# Mutations in a minibinder against a STAS/SEC14 domain-containing protein

The target was a STAS/SEC14 domain-containing protein from Cytophagales.

Target sequence: MIQFQNEFVTAELTNDSTAILLTWKGFIPSASYRDALDKSLEIAKKHKIKNWVSDIRLMKVLGIKDQEWAGTEWVTKAVSSGCYRKQGVIMSEDVFGQASAKNILISVQNQQIEIQNFTKLEEAKKWLS

Starting binder sequence: MKKSEKEVKKILKEYIMALAKEQGYPDSVLKEYSSIDNVEELINAFRSLSGDEDETEETIEKILN

Predicted starting complex, target first:
Amino acid sequence: MIQFQNEFVTAELTNDSTAILLTWKGFIPSASYRDALDKSLEIAKKHKIKNWVSDIRLMKVLGIKDQEWAGTEWVTKAVSSGCYRKQGVIMSEDVFGQASAKNILISVQNQQIEIQNFTKLEEAKKWLS
Amino acid sequence: MKKSEKEVKKILKEYIMALAKEQGYPDSVLKEYSSIDNVEELINAFRSLSGDEDETEETIEKILN
């Protein structure tokens, strides 16, 4: 169930509405990136979701300021809301996406969040079920 | 009076390459930036690396004109 979509991101709920899936692609302007994460958190709050998957296989590089914002300000909000507890990451075949995800994941290691990397979407879905 | 598409691409790539190097990205990443041949995608890459500040948009306007 697609919740919102633009040329950079698709946010959708899994069939059982227990997880939110973000599929990213391309070079994502900073404003679009931050807006997408904030909108996704509001959707997660509405549906009482705490399980997330980020598919970054087609994502290009994300600027360092956005990586820092995501891993600090956004993650803090999301964890405090009770709507961010498990994060699956589907690894990018692009070096850019992998580097960006690594920086964000380092920032969240000390919080009570389960994080796991996958190469296939179906593996991430099984892990969350 | 306005810059050609070829000149715009060149200038955008120069800004992107400088920012990517400043942020410490490896040569493999720099190669992917240099392979972009579409002005709109170059603008998106620039916006992604430099943020959404007013300075970013002023620089883009200056490059395009």

All complexes described here were modeled, so the structures and binding outcomes are predictions, not measurements.

1. The first candidate carried Gln23→Asn in the binder's helix 1, where the glutamine lay against target Ile64 and hydrogen-bonded to its backbone. Predicted affinity was essentially unchanged, and the starting design remained the current lead. The shorter asparagine still touched Ile64 but lost the hydrogen bond, and binder Tyr25 lost its bond to target Gln67. Neither bond seemed essential.

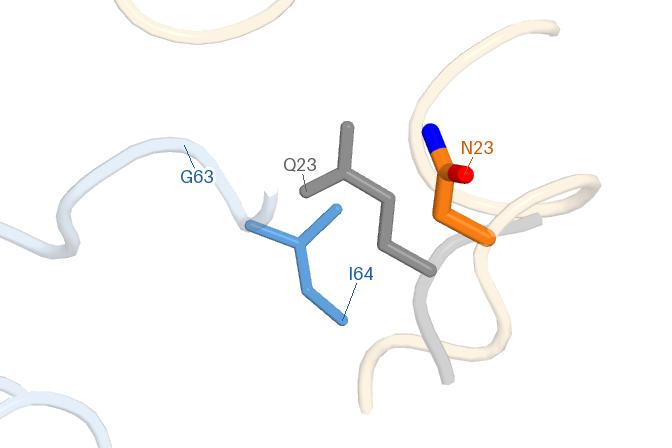
Gln23→Asn beside target Gly63 and Ile64, with the old side chain in gray, the new one in orange and target residues in blue. In every panel, a dashed line is a polar contact in that particular model; the discussion ignores those that don't recur across predictions.

2. Ile43→Lys changed a helix 3 residue that had no consistent contact with the target. Predicted affinity rose, making this the current lead. The lysine made no lasting contact either, and binder Ser48 lost its hydrogen bond to the backbone of target Ile28. Binder Glu40 was no longer close to target Glu7, so relief of charge repulsion may have helped indirectly.

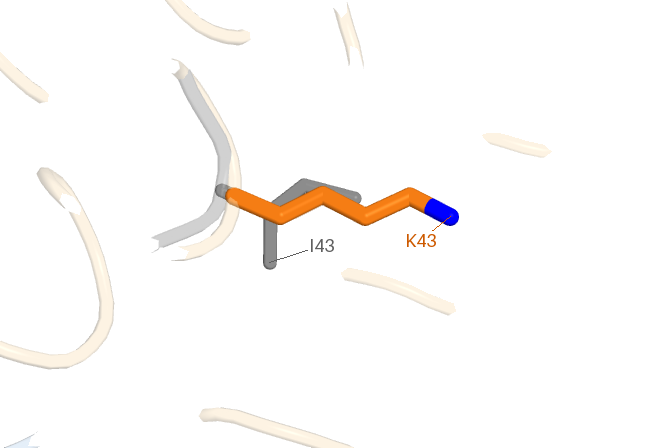
Ile43→Lys, with no target residue close enough to show.

3. Lys13→Thr altered a helix 1 position that did not engage the target. Predicted affinity held level, and the mutation was not kept. The threonine also stayed clear of the interface.

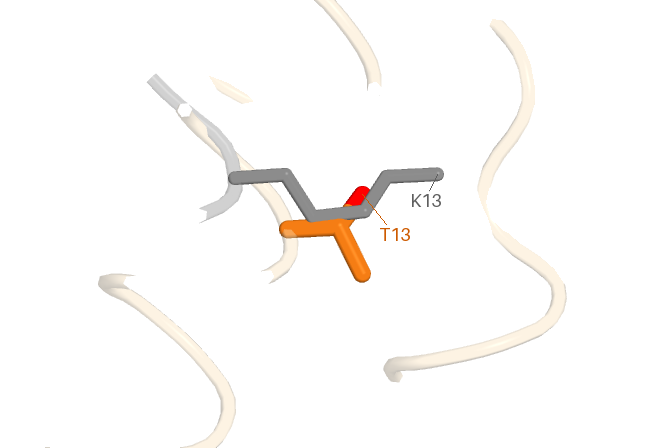
Lys13→Thr, with no target residue within drawing range.

4. Ser48→Val in helix 3 was paired with Glu53→Ile in helix 4. The serine lightly touched target Phe27 through Ser30, as well as Val61, Gly63 and Asp66, while the glutamate grazed target Ala31. Predicted affinity fell sharply, and the binder could not be placed reliably. A branched valine may have crowded the serine's closely surrounded site, though the two mutations could not be separated.

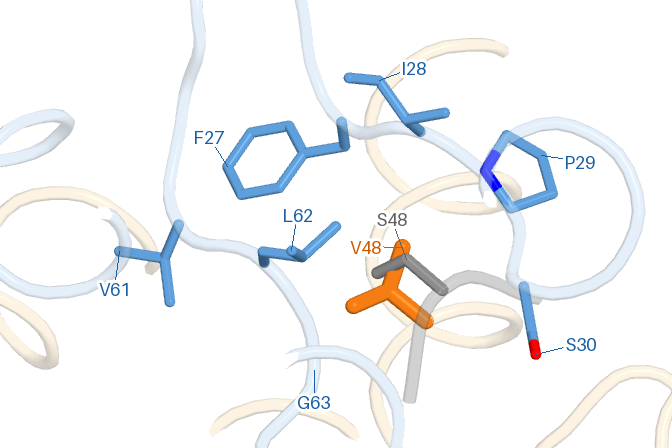
Ser48→Val among target Phe27, Ile28, Pro29, Ser30, Val61, Leu62 and Gly63.

5. This candidate combined Ser48→Val with Tyr25→Val in the loop after helix 1. The tyrosine had rested on target Val61 and Ile64 and hydrogen-bonded to the Ile64 backbone. Predicted affinity was far lower, with no dependable binding mode. Valine at 48 was shared with the previous candidate, which made it a suspect, but shortening residue 25 could also have hurt.

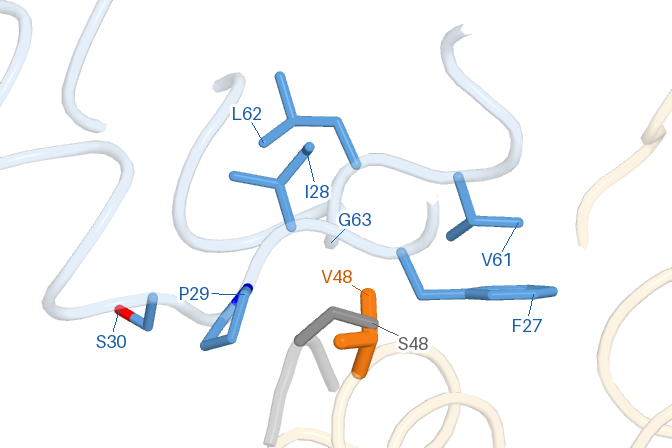
Ser48→Val near target Phe27 through Ser30 and Val61 through Gly63.

6. Glu41→Gln and Asn44→Glu were made together in helix 3. Both original residues lay against target Phe27, and the asparagine also met target Phe8. The candidate had much lower predicted affinity, and its placement was uncertain. One plausible cause was the new negative charge at 44, set against aromatic rings and near target Glu7.

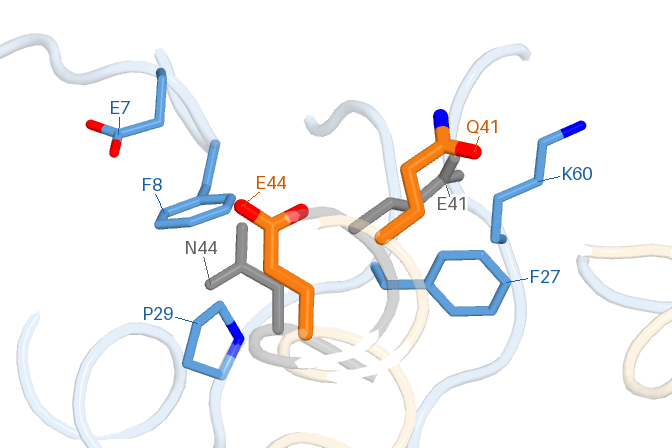
Asn44→Glu and Glu41→Gln with target Glu7, Phe8, Phe27, Pro29 and Lys60.

7. Glu41→Ala, on its own, trimmed a side chain that leaned on target Phe27. Predicted affinity decreased. The alanine scarcely reached the ring, and the return of binder Ser48's hydrogen bond to the target Ile28 backbone did not compensate. Position 41 probably needed more reach than a methyl group, and perhaps its negative charge too.

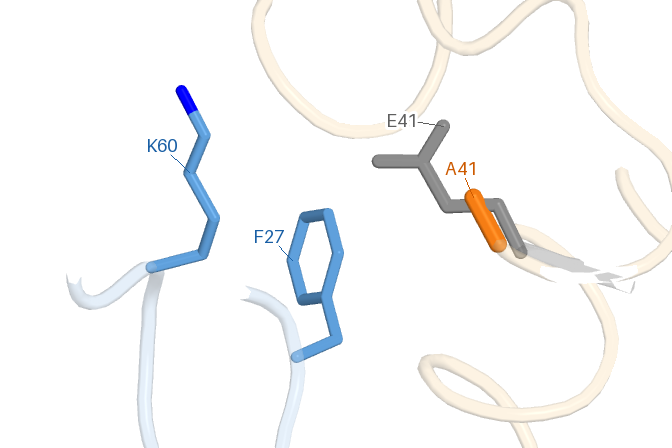
Glu41→Ala beside target Phe27 and Lys60.

8. Glu32→Ile replaced a helix 2 residue that, in the current lead, only brushed target Phe27, Lys60 and Val61. The result was higher predicted affinity, and this candidate became the current lead. The isoleucine settled against target Val61 and Phe96. A hydrophobic side chain likely suited this nonpolar surface better than a carboxylate, which is costly to strip of water.

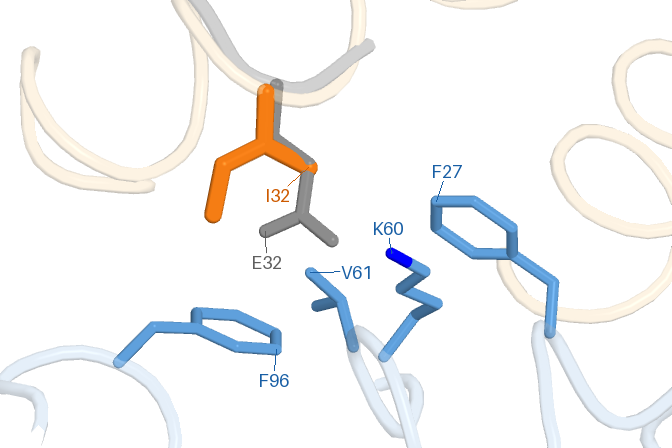
Glu32→Ile with target Phe27, Lys60, Val61 and Phe96.

9. Tyr25→Ala and Asn44→Ser shortened two interface residues. The tyrosine had packed against target Ile64 and bonded to its backbone, while the asparagine covered target Phe8, Phe27 and Pro29. A steep drop in predicted affinity followed. Ala25 lost steady contact and Ser44 only skimmed its neighbors, although binder Ile32 gained contact with Phe27. Either truncation, or both, could have been responsible.

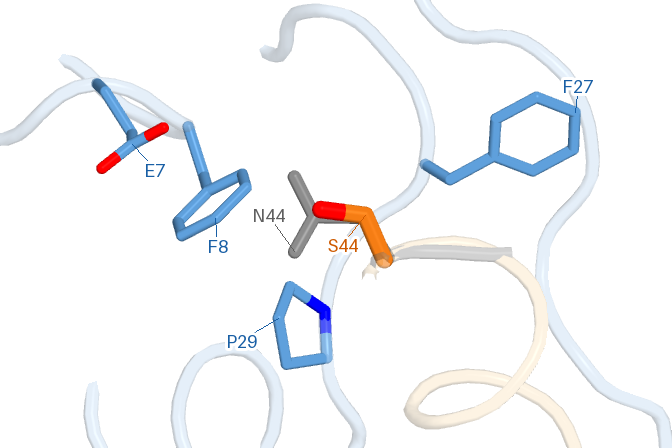
Asn44→Ser facing target Glu7, Phe8, Phe27 and Pro29.

10. Tyr25→Glu and Glu41→Asp changed the binder residues that met target Ile64 and Phe27, respectively. Predicted affinity was higher, and both mutations entered the current lead. Glu25 preserved the packing and backbone hydrogen bond at Ile64, so an aromatic ring was evidently not required, and Asp41 still reached Phe27. Binder Gln23 now also lay against target Lys65, and binder Ile32 against Phe27. The fit may have improved overall, but neither mutation could be credited alone.

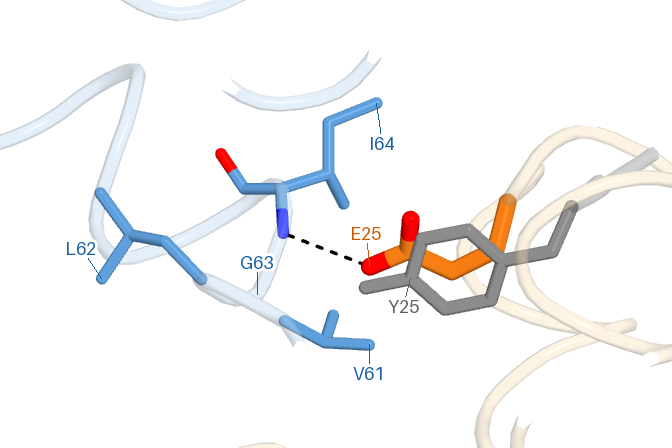
Tyr25→Glu alongside target Val61, Leu62, Gly63 and Ile64.

11. Pro26→Trp came with Ile32→Thr. The loop proline had no regular partner on the target, whereas the isoleucine sat on target Phe27 and Val61. This pair lowered predicted affinity and was dropped. The tryptophan reached target Gln98 and Ala101, but the smaller, more polar threonine retained only Phe27. Losing hydrophobic cover on Val61, or the proline's restraint on the loop, may have outweighed the new contacts.

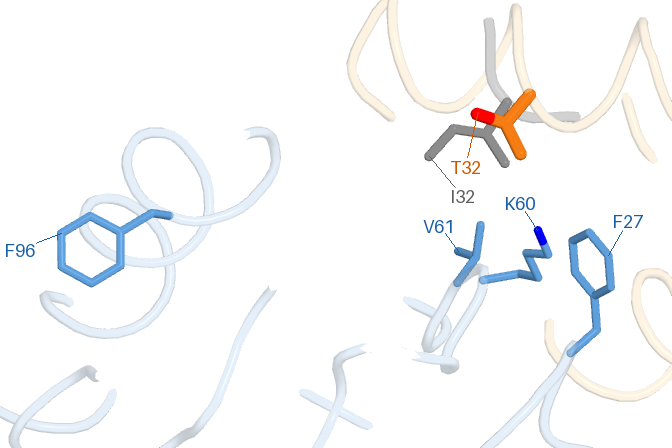
Ile32→Thr with target Phe27, Lys60, Val61 and Phe96.

12. Gly24→Lys and Glu53→Lys replaced a loop residue that grazed target Ile64 and a helix 4 residue that grazed target Ala31. Predicted affinity was much lower. Lys24 still only brushed Ile64, Lys53 made no stable contact, and binder Asn44 came off target Phe27. These modest changes did not fully explain the loss, though the loop may have depended on a backbone shape that favors glycine.

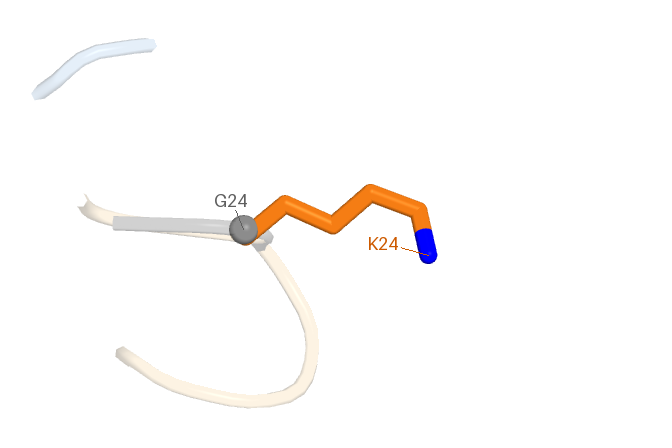
Gly24→Lys, with no target residue near enough to draw.

13. Ile32→Val was tested with Ala45→Arg in helix 3. Both original residues contacted target Phe27, and the isoleucine also covered target Val61. Predicted affinity dropped steeply, and no convincing complex emerged. Valine is only slightly smaller than isoleucine, so a long, charged arginine in the alanine's place was the likelier cause, although this pair could not establish that.

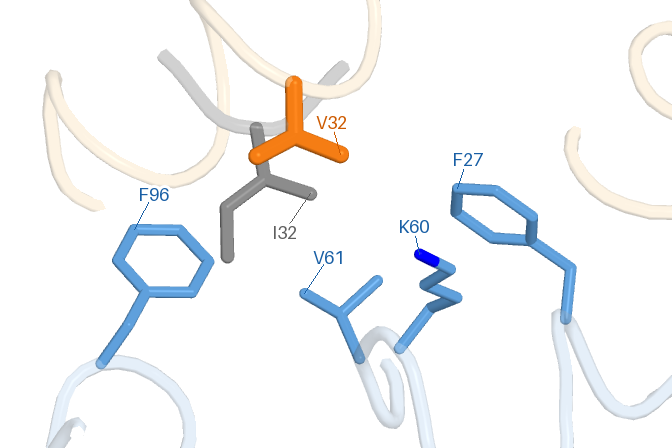
Ile32→Val near target Phe27, Lys60, Val61 and Phe96.

14. Gly24→Tyr and Glu53→Ile put large nonpolar groups at positions that had only lightly touched target Ile64 and Ala31, respectively. Predicted affinity came out far lower, despite new contacts. Tyr24 lay on target Val61 and hydrogen-bonded to target Ser100 and the Leu62 backbone, while Ile53 met target Ser30 and Ala31. Binder Arg47 gained a backbone hydrogen bond to Ser30. However, binder Glu25 lost its hold on Ile64, and binder Gln23 moved there from target Lys65, suggesting that the loop had shifted into a less favorable position.

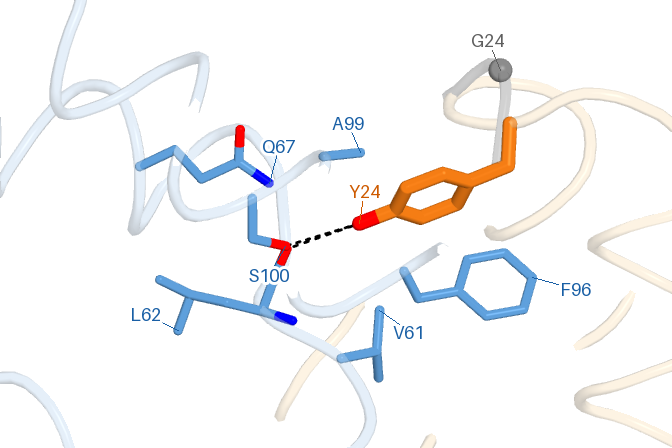
Gly24→Tyr with the old binder laid onto the new pose, showing target Val61, Leu62, Gln67, Phe96, Ala99 and Ser100.

15. Gln23→Asn was combined with Val29→Ser in helix 2. The glutamine had rested on target Lys65, and the valine on target Val61. With higher predicted affinity, this candidate took over as the current lead. Asn23 kept the Lys65 contact and Ser29 only skimmed Val61, while binder Glu25 gained contact with target Gly63 and binder Pro26 with target Ile64. The smaller side chains may have let the loop settle closer. Gln23→Asn alone had been neutral, but on a different background, so the gain could not be assigned to the serine.

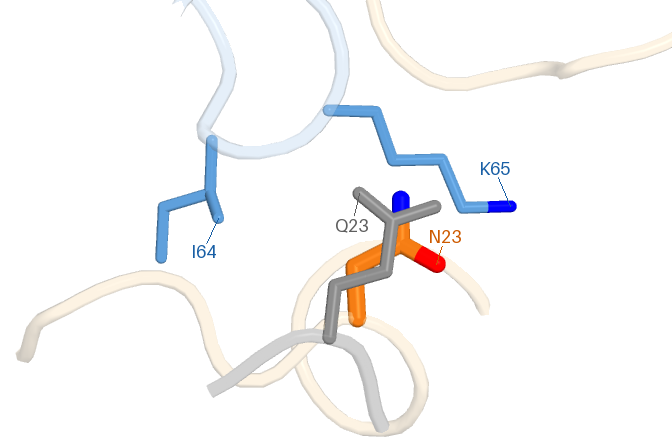
Gln23→Asn beside target Ile64 and Lys65.

16. Ala45→Glu changed only the small helix 3 residue that sat against target Phe27. Predicted affinity was far lower, and the model gave no trustworthy placement. Together with the arginine candidate, this suggested that the site had little tolerance for a long side chain of either charge.

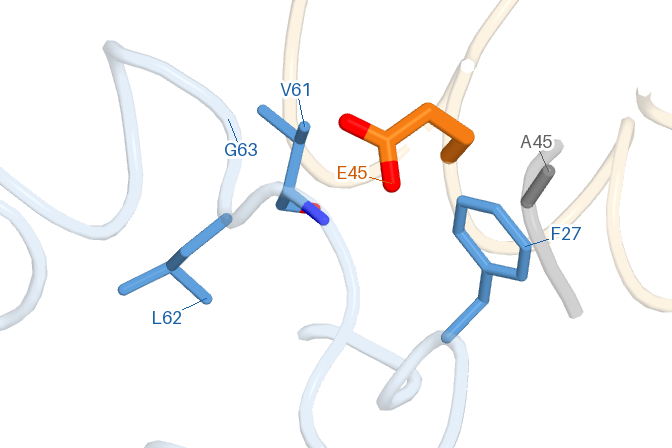
Ala45→Glu with target Phe27, Val61, Leu62 and Gly63.

17. Asp52→Glu, in the loop before helix 4, accompanied Thr56→Ala within that helix. Neither original residue had a persistent target contact. Predicted affinity stayed about the same, so the current lead stood. Both replacements also remained off the interface.

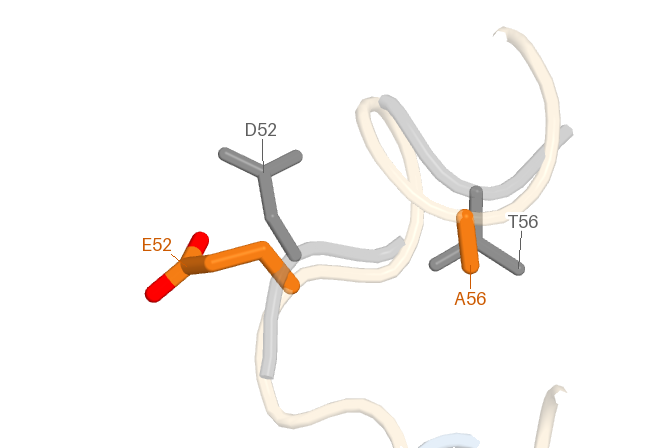
Asp52→Glu and Thr56→Ala, with no target residue close enough to show.

18. Arg47→Met in helix 3 was paired with Asp54→Lys in helix 4. The arginine lay along target Pro29 and formed a backbone-to-backbone hydrogen bond with target Ser30, while the aspartate had no steady contact. There was no appreciable change in predicted affinity, and the pair was not adopted. Methionine preserved both interactions, and Lys54 stayed off the target. Position 47 seemed to contribute through its backbone and aliphatic stem more than its charge.

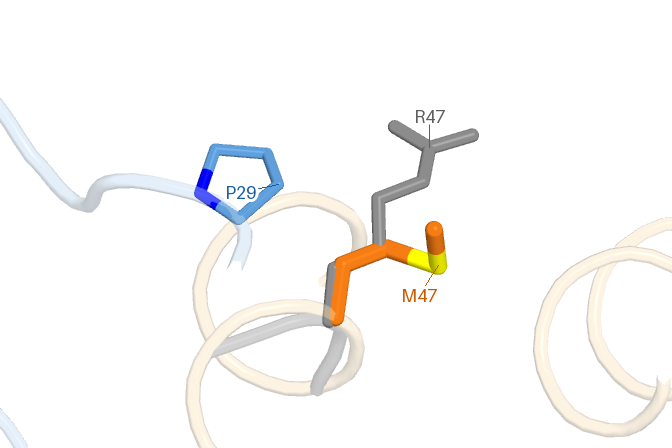
Arg47→Met against target Pro29.

The best design overall was candidate 15, which carried Gln23→Asn, Tyr25→Glu, Val29→Ser, Glu32→Ile, Glu41→Asp and Ile43→Lys. Its predicted affinity was far higher than that of the starting binder, and its interface was modeled with confidence.

Final binder sequence: MKKSEKEVKKILKEYIMALAKENGEPDSSLKIYSSIDNVEDLKNAFRSLSGDEDETEETIEKILN

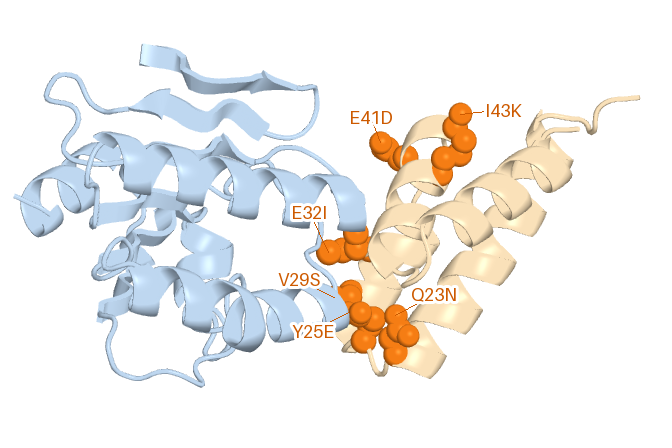
The final complex, with the target in pale blue, the binder in pale orange and side chains that differ from the start as orange spheres.

The predictions favored a binder that enclosed target Phe27, here with Ile32, Tyr33, Ile36, Asp41, Asn44 and Ala45. Hydrophobic isoleucine suited position 32 and shared coverage of target Val61 with Tyr33. Position 41 did better with an acidic side chain that reached the ring than with alanine, and position 45 appeared to need a small residue. Asn44, which also met target Phe8, was best retained, though it was only mutated in pairs.

On either side, the models favored close contact with the target's backbone. Binder Glu25 hydrogen-bonded to target Ile64, supported by Pro26 against the same residue and Asn23 against target Lys65. Binder position 47 accepted either arginine or methionine along target Pro29 while keeping its backbone bond to Ser30.

The predictions argued against long charged residues at binder position 45 and, less directly, against valine at 48, small nonpolar residues at 25, and replacing Gly24 and Glu53 together. Extra contacts did not raise predicted affinity in candidates that gave up existing ones at target Val61 or Ile64 through a polar residue at 32 or a displaced Glu25.